# A nanobody at the strand and helix of a TonB domain

The starting design was a nanobody that sat against the C-terminal region of a TonB protein from Roseivirga pacifica, mainly through its CDR3 loop.

Target sequence: MRLHIMFFLLVFIAASCKHSPPQTKNVRVHTSLPPHYPGGTAAWHNHVRSIIYRPKVDGRIYTGVVFLNFLVKTDSTVSDTQVVRGIHPTYDSLAVSILASSGPWVPATEKGQPVDARQAIRIVFPRLK

Starting nanobody: EVQLVESGGGLVQPGGSLRLSCAASGVDLDYFEMGWFRQAPGKGREFVATHIDEDFDYRTNYADSVKGRFTISRDNAGNSVYLQMNSLRAEDTAVYYCLFRDLSFFTNPEAYKYWGQGTQVTVSS

The two are predicted to dock like this:
Amino acid sequence: MRLHIMFFLLVFIAASCKHSPPQTKNVRVHTSLPPHYPGGTAAWHNHVRSIIYRPKVDGRIYTGVVFLNFLVKTDSTVSDTQVVRGIHPTYDSLAVSILASSGPWVPATEKGQPVDARQAIRIVFPRLK
Amino acid sequence: EVQLVESGGGLVQPGGSLRLSCAASGVDLDYFEMGWFRQAPGKGREFVATHIDEDFDYRTNYADSVKGRFTISRDNAGNSVYLQMNSLRAEDTAVYYCLFRDLSFFTNPEAYKYWGQGTQVTVSS
Repeated sequence: MRLHIMFFLLVFIAASCKHSPPQTKNVRVHTSLPPHYPGGTAAWHNHVRSIIYRPKVDGRIYTGVVFLNFLVKTDSTVSDTQVVRGIHPTYDSLAVSILASSGPWVPATEKGQPVDARQAIRIVFPRLK
Repeated sequence: EVQLVESGGGLVQPGGSLRLSCAASGVDLDYFEMGWFRQAPGKGREFVATHIDEDFDYRTNYADSVKGRFTISRDNAGNSVYLQMNSLRAEDTAVYYCLFRDLSFFTNPEAYKYWGQGTQVTVSS
């Protein structure tokens, strides 16, 4: 079955769904511009460094990387943060808090219009130096 | 602001050696993947070597054309990345660029890449 299905929608593709169309658009091409953090690497790491610490938990200090998935909304806020891969619940909660207090984000755009979009990010708890 | 400055290029005879340096400022190397790319006259930019941090399990990867001759390394104390180039050949003649990619933003790599200005390597007898 080689049917290349094109969904025709006004702003979003939901023609094959009977449900109220999700705010997501079924695009046959990639998202034009993903969300990004204004000031890029420097601003992001300054934000992280201002909050991050390595709590001692059960006599241990953990190192590693917490992977987060989250929604950047058109109002530039972060929502619906999920821990995709964590290192310890205490560190994972801290990572979520760091992301939740970040911003404002620049939302994704689709054909020049702001849209809600998911993004992934890593919060690094570096090795001791 | 992230700034990368390459140095160590020059003119060398075939079979010779050079060590390229990439000095970084405004960064902590623990938060970056690092690599070297090169661009020969009239060609596109090609991959040379990378030092990848996969959950702090650092790996090195090399283009087949340079394996066994080139070595990438890092010096966190000096905030620098190196490319040791041995047994140089005429086909190694190129502008060499270092690349840093922010580990935090792994799903949007094009927005968080930082290139150096390049350093010329010329291998000629």

Every structure here was modelled, and each gain, loss or unchanged result is a computed estimate, not a measurement. Numbering runs sequentially along each chain and follows no antibody scheme.

CDR3 lay along the target strand containing Ala120, Ile121 and Arg122, and reached the helix carrying Thr41, Trp44 and His45, along with the loop before it. In CDR1, Asp28 and Asp30 formed salt bridges with target Lys129, while Phe56 of CDR2 rested on target Val65 and Val124.

## CDR3 between strand and helix

Round 1 combined Asp30Tyr + Ser104Asp + Phe106Gln and was disfavored by the calculation. Originally, Asp30 paired with target Lys129, Ser104 bonded backbone to backbone with target Arg122, and Phe106 covered target Phe67 and the strand. The variant could not be placed reliably. Losing a salt bridge or adding polarity to a hydrophobic patch may have hurt, but the effects were inseparable.

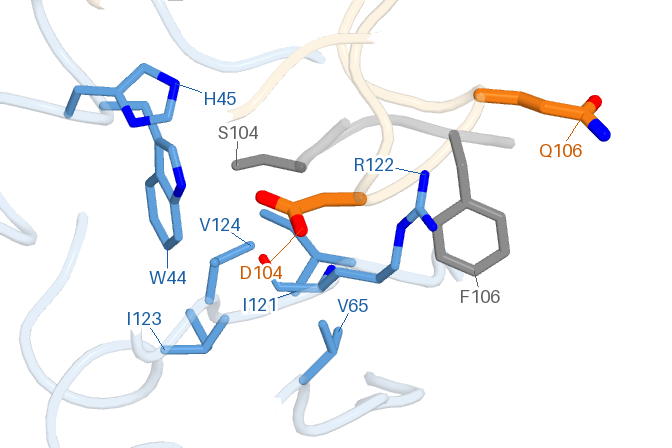
Phe106Gln and Ser104Asp on the earlier pose, with old side chains gray, new ones orange, and target residues including Trp44, Ile121 and Arg122 blue. Throughout, dashed lines are the polar contacts of just the one model drawn; the text goes by what most predictions agree on, which may be fewer bonds.

Round 2, Tyr112Phe, was predicted to destabilize the complex. The tyrosine had touched target Gly40 and hydrogen-bonded to the backbone of target Tyr37. No dependable pose emerged, but since phenylalanine lacks only the hydroxyl, that bond probably mattered.

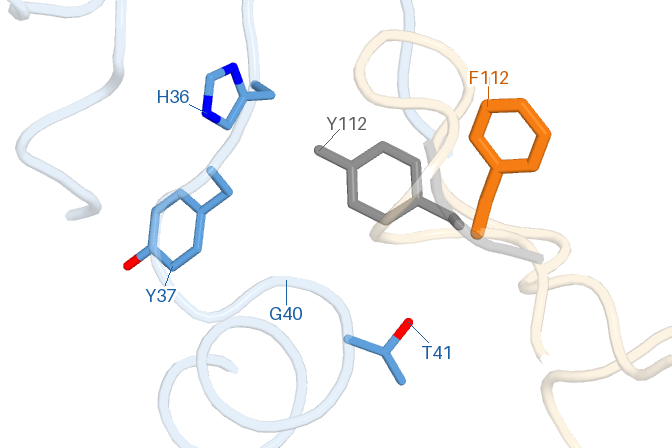
Tyr112Phe on the earlier pose, beside target Tyr37 and Gly40.

In round 3, Ser104Thr scored about level with the baseline, the best design so far, and was not kept. Threonine retained the backbone bond, packed against target Trp44 and Ile121, and bonded to His45. The binder shifted, however, losing its Asp30 salt bridge and Tyr112 hydrogen bond, which perhaps cancelled the gain.

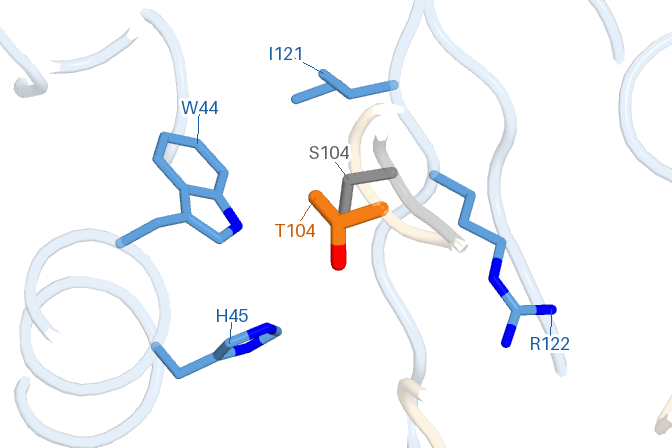
Ser104Thr in the new pose, near target Trp44, His45 and Ile121.

Phe105Leu, in round 4, was inferior by the score. The ring had nestled among target Tyr37, Trp44, Trp105 and Ile121. Leucine presumably filled this aromatic pocket less well, though its placement was uncertain.

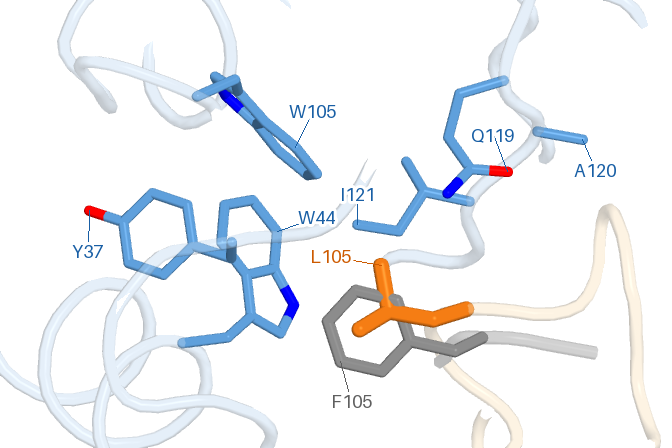
Phe105Leu among target Tyr37, Trp44, Trp105 and Ile121.

Round 5 tried Leu103Trp, which the calculation disfavored. Leu103 had bonded to target Arg122 through its backbone, as tryptophan could also do. With no trustworthy pose for the variant, the contacts left this result unexplained.

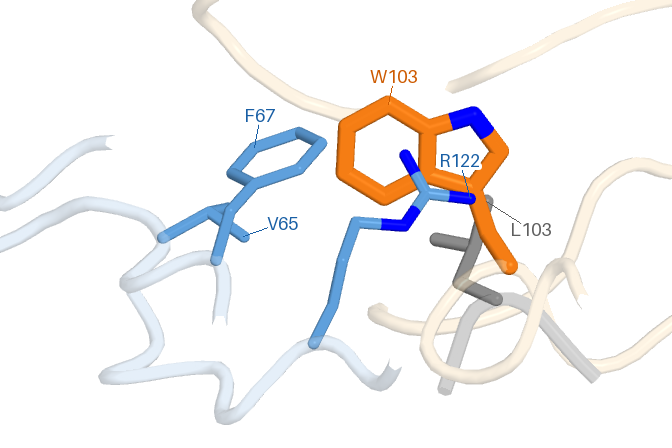
Leu103Trp on the earlier pose, near target Val65, Phe67 and Arg122.

Tyr114Ile followed in round 6 and was predicted to destabilize the complex. Tyrosine had packed against target Thr41 and hydrogen-bonded to both its backbone and side chain. An isoleucine side chain cannot form such bonds, a possible cost in this design, although the variant's pose was unresolved.

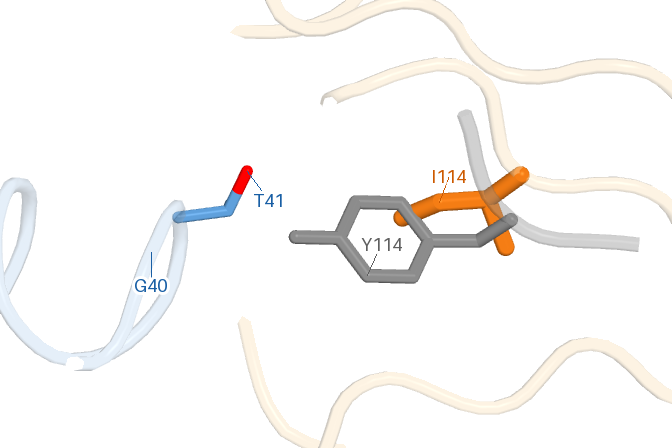
Tyr114Ile beside target Gly40 and Thr41.

## Along the target strand

Round 7 introduced Phe106Pro, and the calculation favored it strongly. Proline gave up target Phe67 but stayed against Ala120, Ile121 and Arg122, and in the shifted pose binder Ser104 gained a hydrogen bond to target His45. A more compact residue that restricts the backbone may have seated the loop better. This became the baseline.

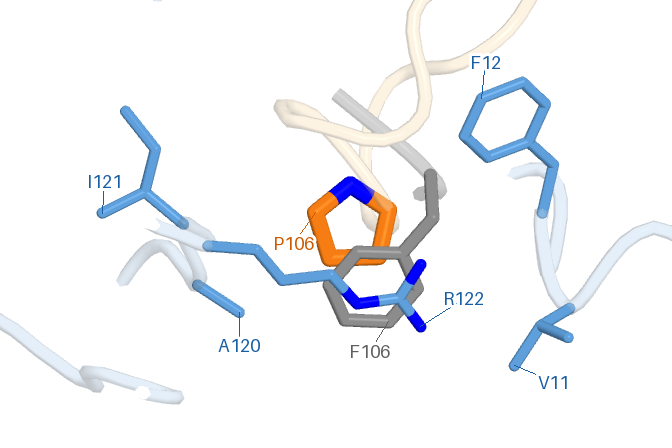
Phe106Pro in the new pose, with target Ala120, Ile121 and Arg122.

In round 8, Pro106Ala + Thr107Tyr + Pro109Ser was inferior by the score. Alanine only grazed the strand, tyrosine lost the threonine's bond to target Gln119 and its packing on Ala120, and position 109 had scarcely been involved. The bond from Ser104 to target His45 also disappeared. A looser fit along the strand seemed likely, with no single mutation identifiable as the cause.

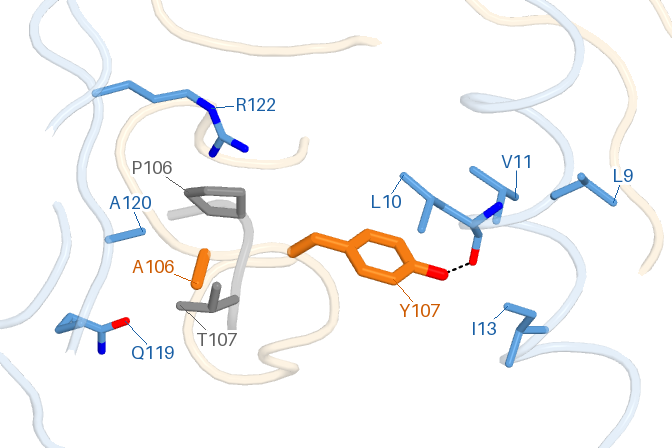
Thr107Tyr and Pro106Ala near target Gln119, Ala120 and Arg122.

Round 9 repeated Ser104Thr, now alongside Pro106, and it was disfavored by the calculation. Threonine added packing against the helix and target Ile121, but serine already supplied the His45 bond. Meanwhile, binder Val2, Asp102 and Tyr114 each lost a helix contact, so the rearrangement apparently cost more than it returned.

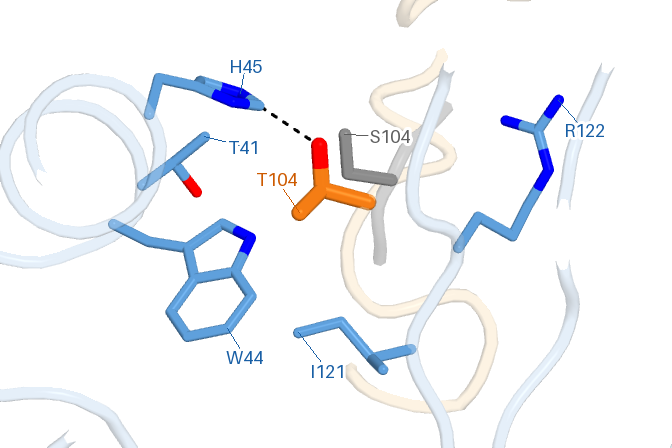
Ser104Thr with target Thr41, Trp44, His45 and Ile121.

## The target loop and the interface rim

Ala111Phe, in round 10, was predicted to stabilize the complex. Alanine had made no lasting contact, whereas the ring lay against target Pro34 and His36 as the pose adjusted. Proline and histidine both offer good surfaces for aromatic packing, which probably explained the gain. Phe111 joined Pro106 in the baseline.

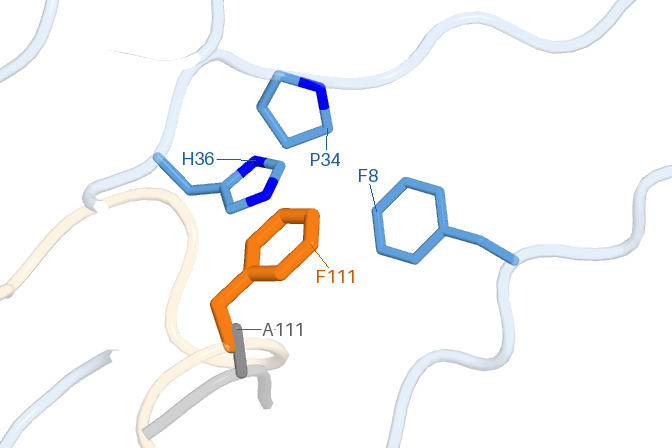
Ala111Phe beside target Pro34 and His36.

Round 11 brought Tyr31Val + Tyr112Phe + Lys113Arg and was far inferior by the score. Position 31 exchanged target Val65 and Arg122 for His45, keeping Val124, while position 113 remained unengaged. Phe112 lost the bond to target Tyr37, and binder Asn108 lost one to the backbone of target Pro35. This echoed round 2, though the missing hydroxyl could not take all the blame.

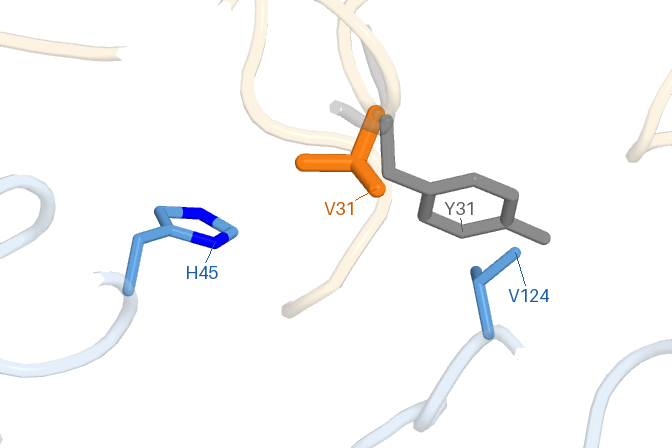
Tyr31Val in the new pose, with target His45 and Val124.

Round 12, Glu110Asp, left predicted stability essentially unchanged and was not retained. The pose moved, but neither acidic side chain held a steady contact with the target.

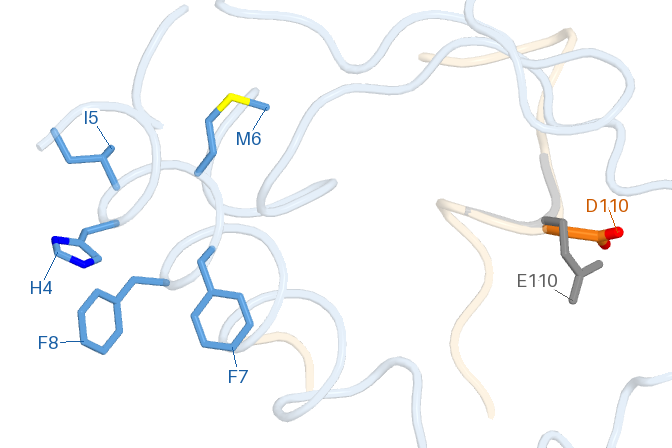
Glu110Asp with target residues His4 to Phe8.

In round 13, Leu99Pro + Ser104Gly + Pro106Ala was strongly disfavored by the calculation. Leu99 had no persistent target contact, while Ser104 and Pro106 lay on the strand. No reliable pose was found. Proline might have distorted the base of CDR3, or glycine and alanine might have made it too flexible.

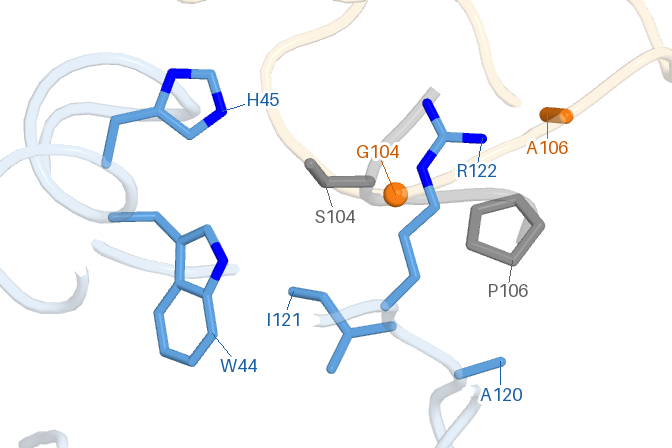
Ser104Gly and Pro106Ala near target Trp44, Ala120 and Arg122.

Tyr114Thr, in round 14, was neutral by the score, so tyrosine stayed. Its contacts with target Thr41 vanished, but the binder resettled, with Leu29, Tyr31 and Tyr112 gaining interactions with target His45, Arg122 and His36, respectively. That compensation may explain the contrast with round 6, although both the baseline and the replacement differed.

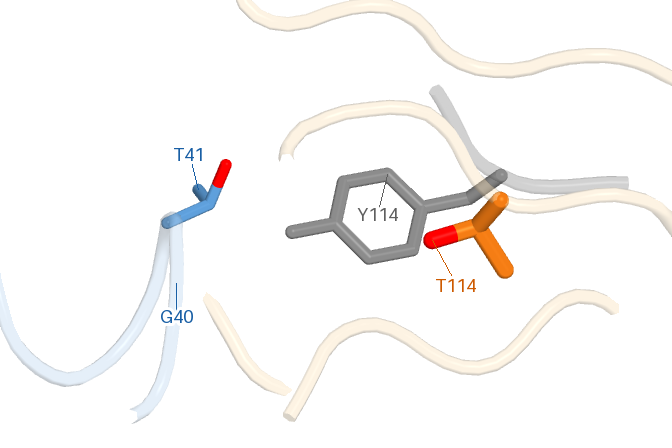
Tyr114Thr beside target Gly40 and Thr41.

## CDR2 and the central hydrophobic surface

Round 15 combined Thr50Ser + Asp55Glu + Phe105Val and was predicted to destabilize the complex severely. Thr50 had made no steady contact and Asp55 only brushed the target, whereas Phe105 packed against target Trp44, Trp105 and Ile121. The variant had no convincing pose. Given round 4, the lost ring was the likeliest cause, though it was not isolated here.

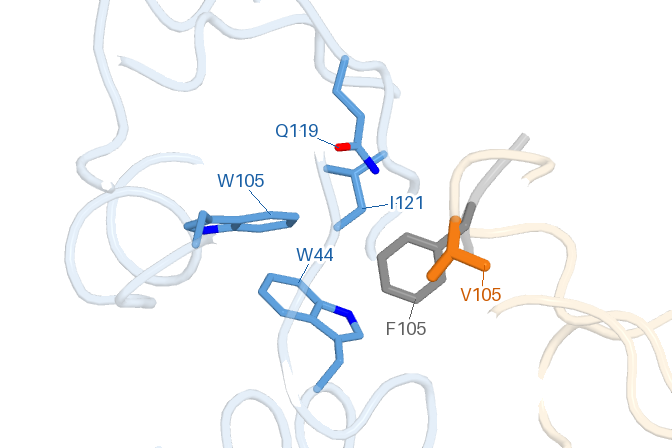
Phe105Val on the earlier pose, among target Trp44, Trp105 and Ile121.

Tyr31Ile + Phe56Met + Asp102Glu, in round 16, was far inferior by the score. Methionine picked up target Val124, but isoleucine lost Val65, and glutamate lost the aspartate's hydrogen bonds to Thr41 and His45. Binder Tyr112 and Tyr114 also lost their bonds to the target backbone. The longer acid may have disrupted this polar network, though the other mutations could have contributed.

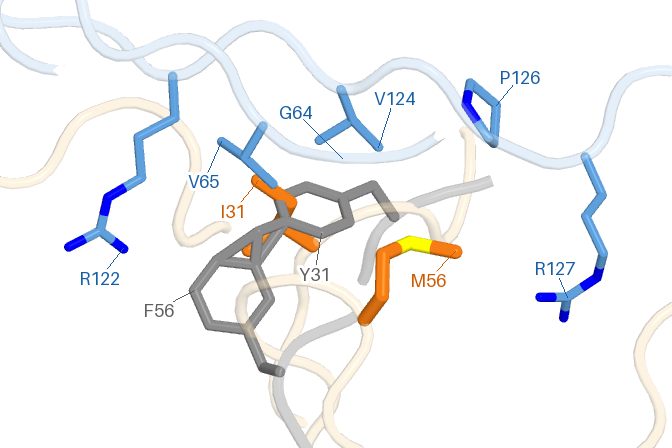
Phe56Met and Tyr31Ile near target Val65, Arg122 and Val124.

Round 17 tried Asp57Glu + Ser104Trp + Pro106Ile, which was superior by the score and became the baseline. Trp104 kept the backbone bond to target Arg122 while spreading across Trp44, His45, Val48, Ile123 and Val124. Ile106 packed against target Phe67 and the strand, adding a backbone bond to Ala120, for which proline has no amide hydrogen to donate. Position 57 stayed unengaged, while binder Asp30, Leu103 and Thr107 gained contacts. Fuller packing and better strand pairing plausibly helped, but the credit belonged to the set.

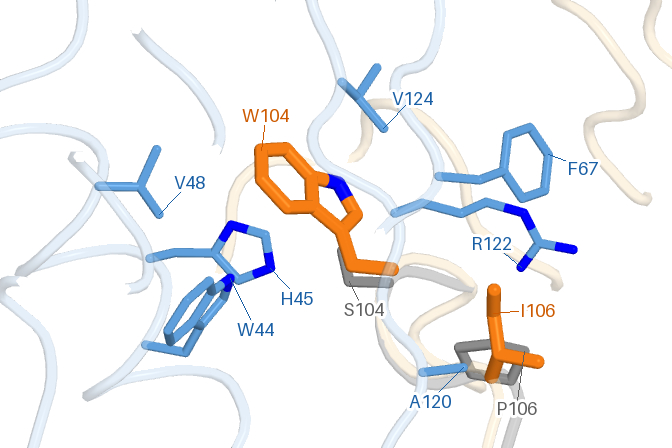
Ser104Trp and Pro106Ile with target Trp44, Val48, Phe67 and Ala120.

Round 18 returned to Glu110Asp; the calculation showed no clear preference, and glutamate stayed. Neither residue engaged the target steadily. Binder Thr107 lost bonds to target Gln119 and Ala120 at no evident cost.

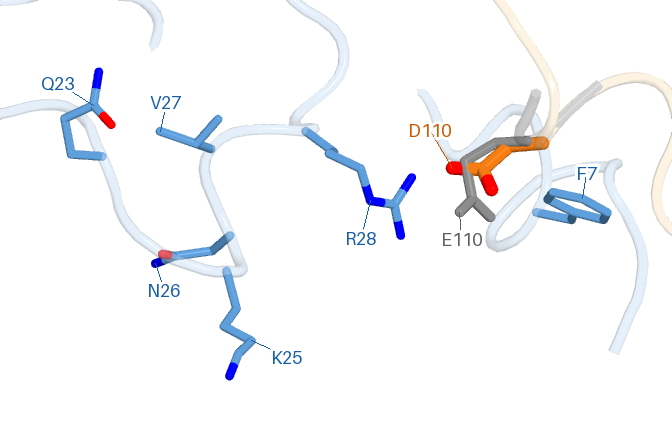
Glu110Asp with target Phe7, Lys25 and Arg28.

## The whole interface

The best design came from round 17 and was far superior to the start by the score. It carried Asp57Glu + Ser104Trp + Phe106Ile + Ala111Phe.

Final nanobody: EVQLVESGGGLVQPGGSLRLSCAASGVDLDYFEMGWFRQAPGKGREFVATHIDEDFEYRTNYADSVKGRFTISRDNAGNSVYLQMNSLRAEDTAVYYCLFRDLWFITNPEFYKYWGQGTQVTVSS

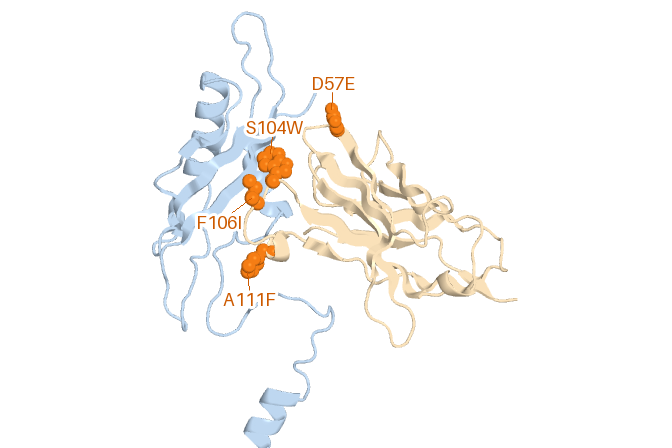
The final complex, with the target pale blue, the binder pale orange and side chains that differ from the start as orange spheres.

Against this target, the predictions favored a CDR3 that paired its backbone with target Ala120 and Arg122 and filled the hydrophobic surface between strand and helix. On the binder, that meant an aromatic ring at 105 and a compact, conformationally restricted residue at 106: proline, or isoleucine when accompanied by a broad tryptophan at 104. Phenylalanine at 111 extended the packing to target Pro34 and His36.

The preferred polar anchors were the Tyr112 hydroxyl at the target loop and, on less direct evidence, the short Asp102 at the helix. Position 110 accepted either acid, and 114 tolerated threonine in one background but not isoleucine in another.

The predictions argued against shrinking Phe105, removing the Tyr112 hydroxyl or placing tryptophan at 103. They also disfavored combinations containing alanine or glutamine at 106, glycine or aspartate at 104, or a branched aliphatic residue at 31. As threonine at 104 showed, any new contact had to be weighed against those lost when the binder shifted.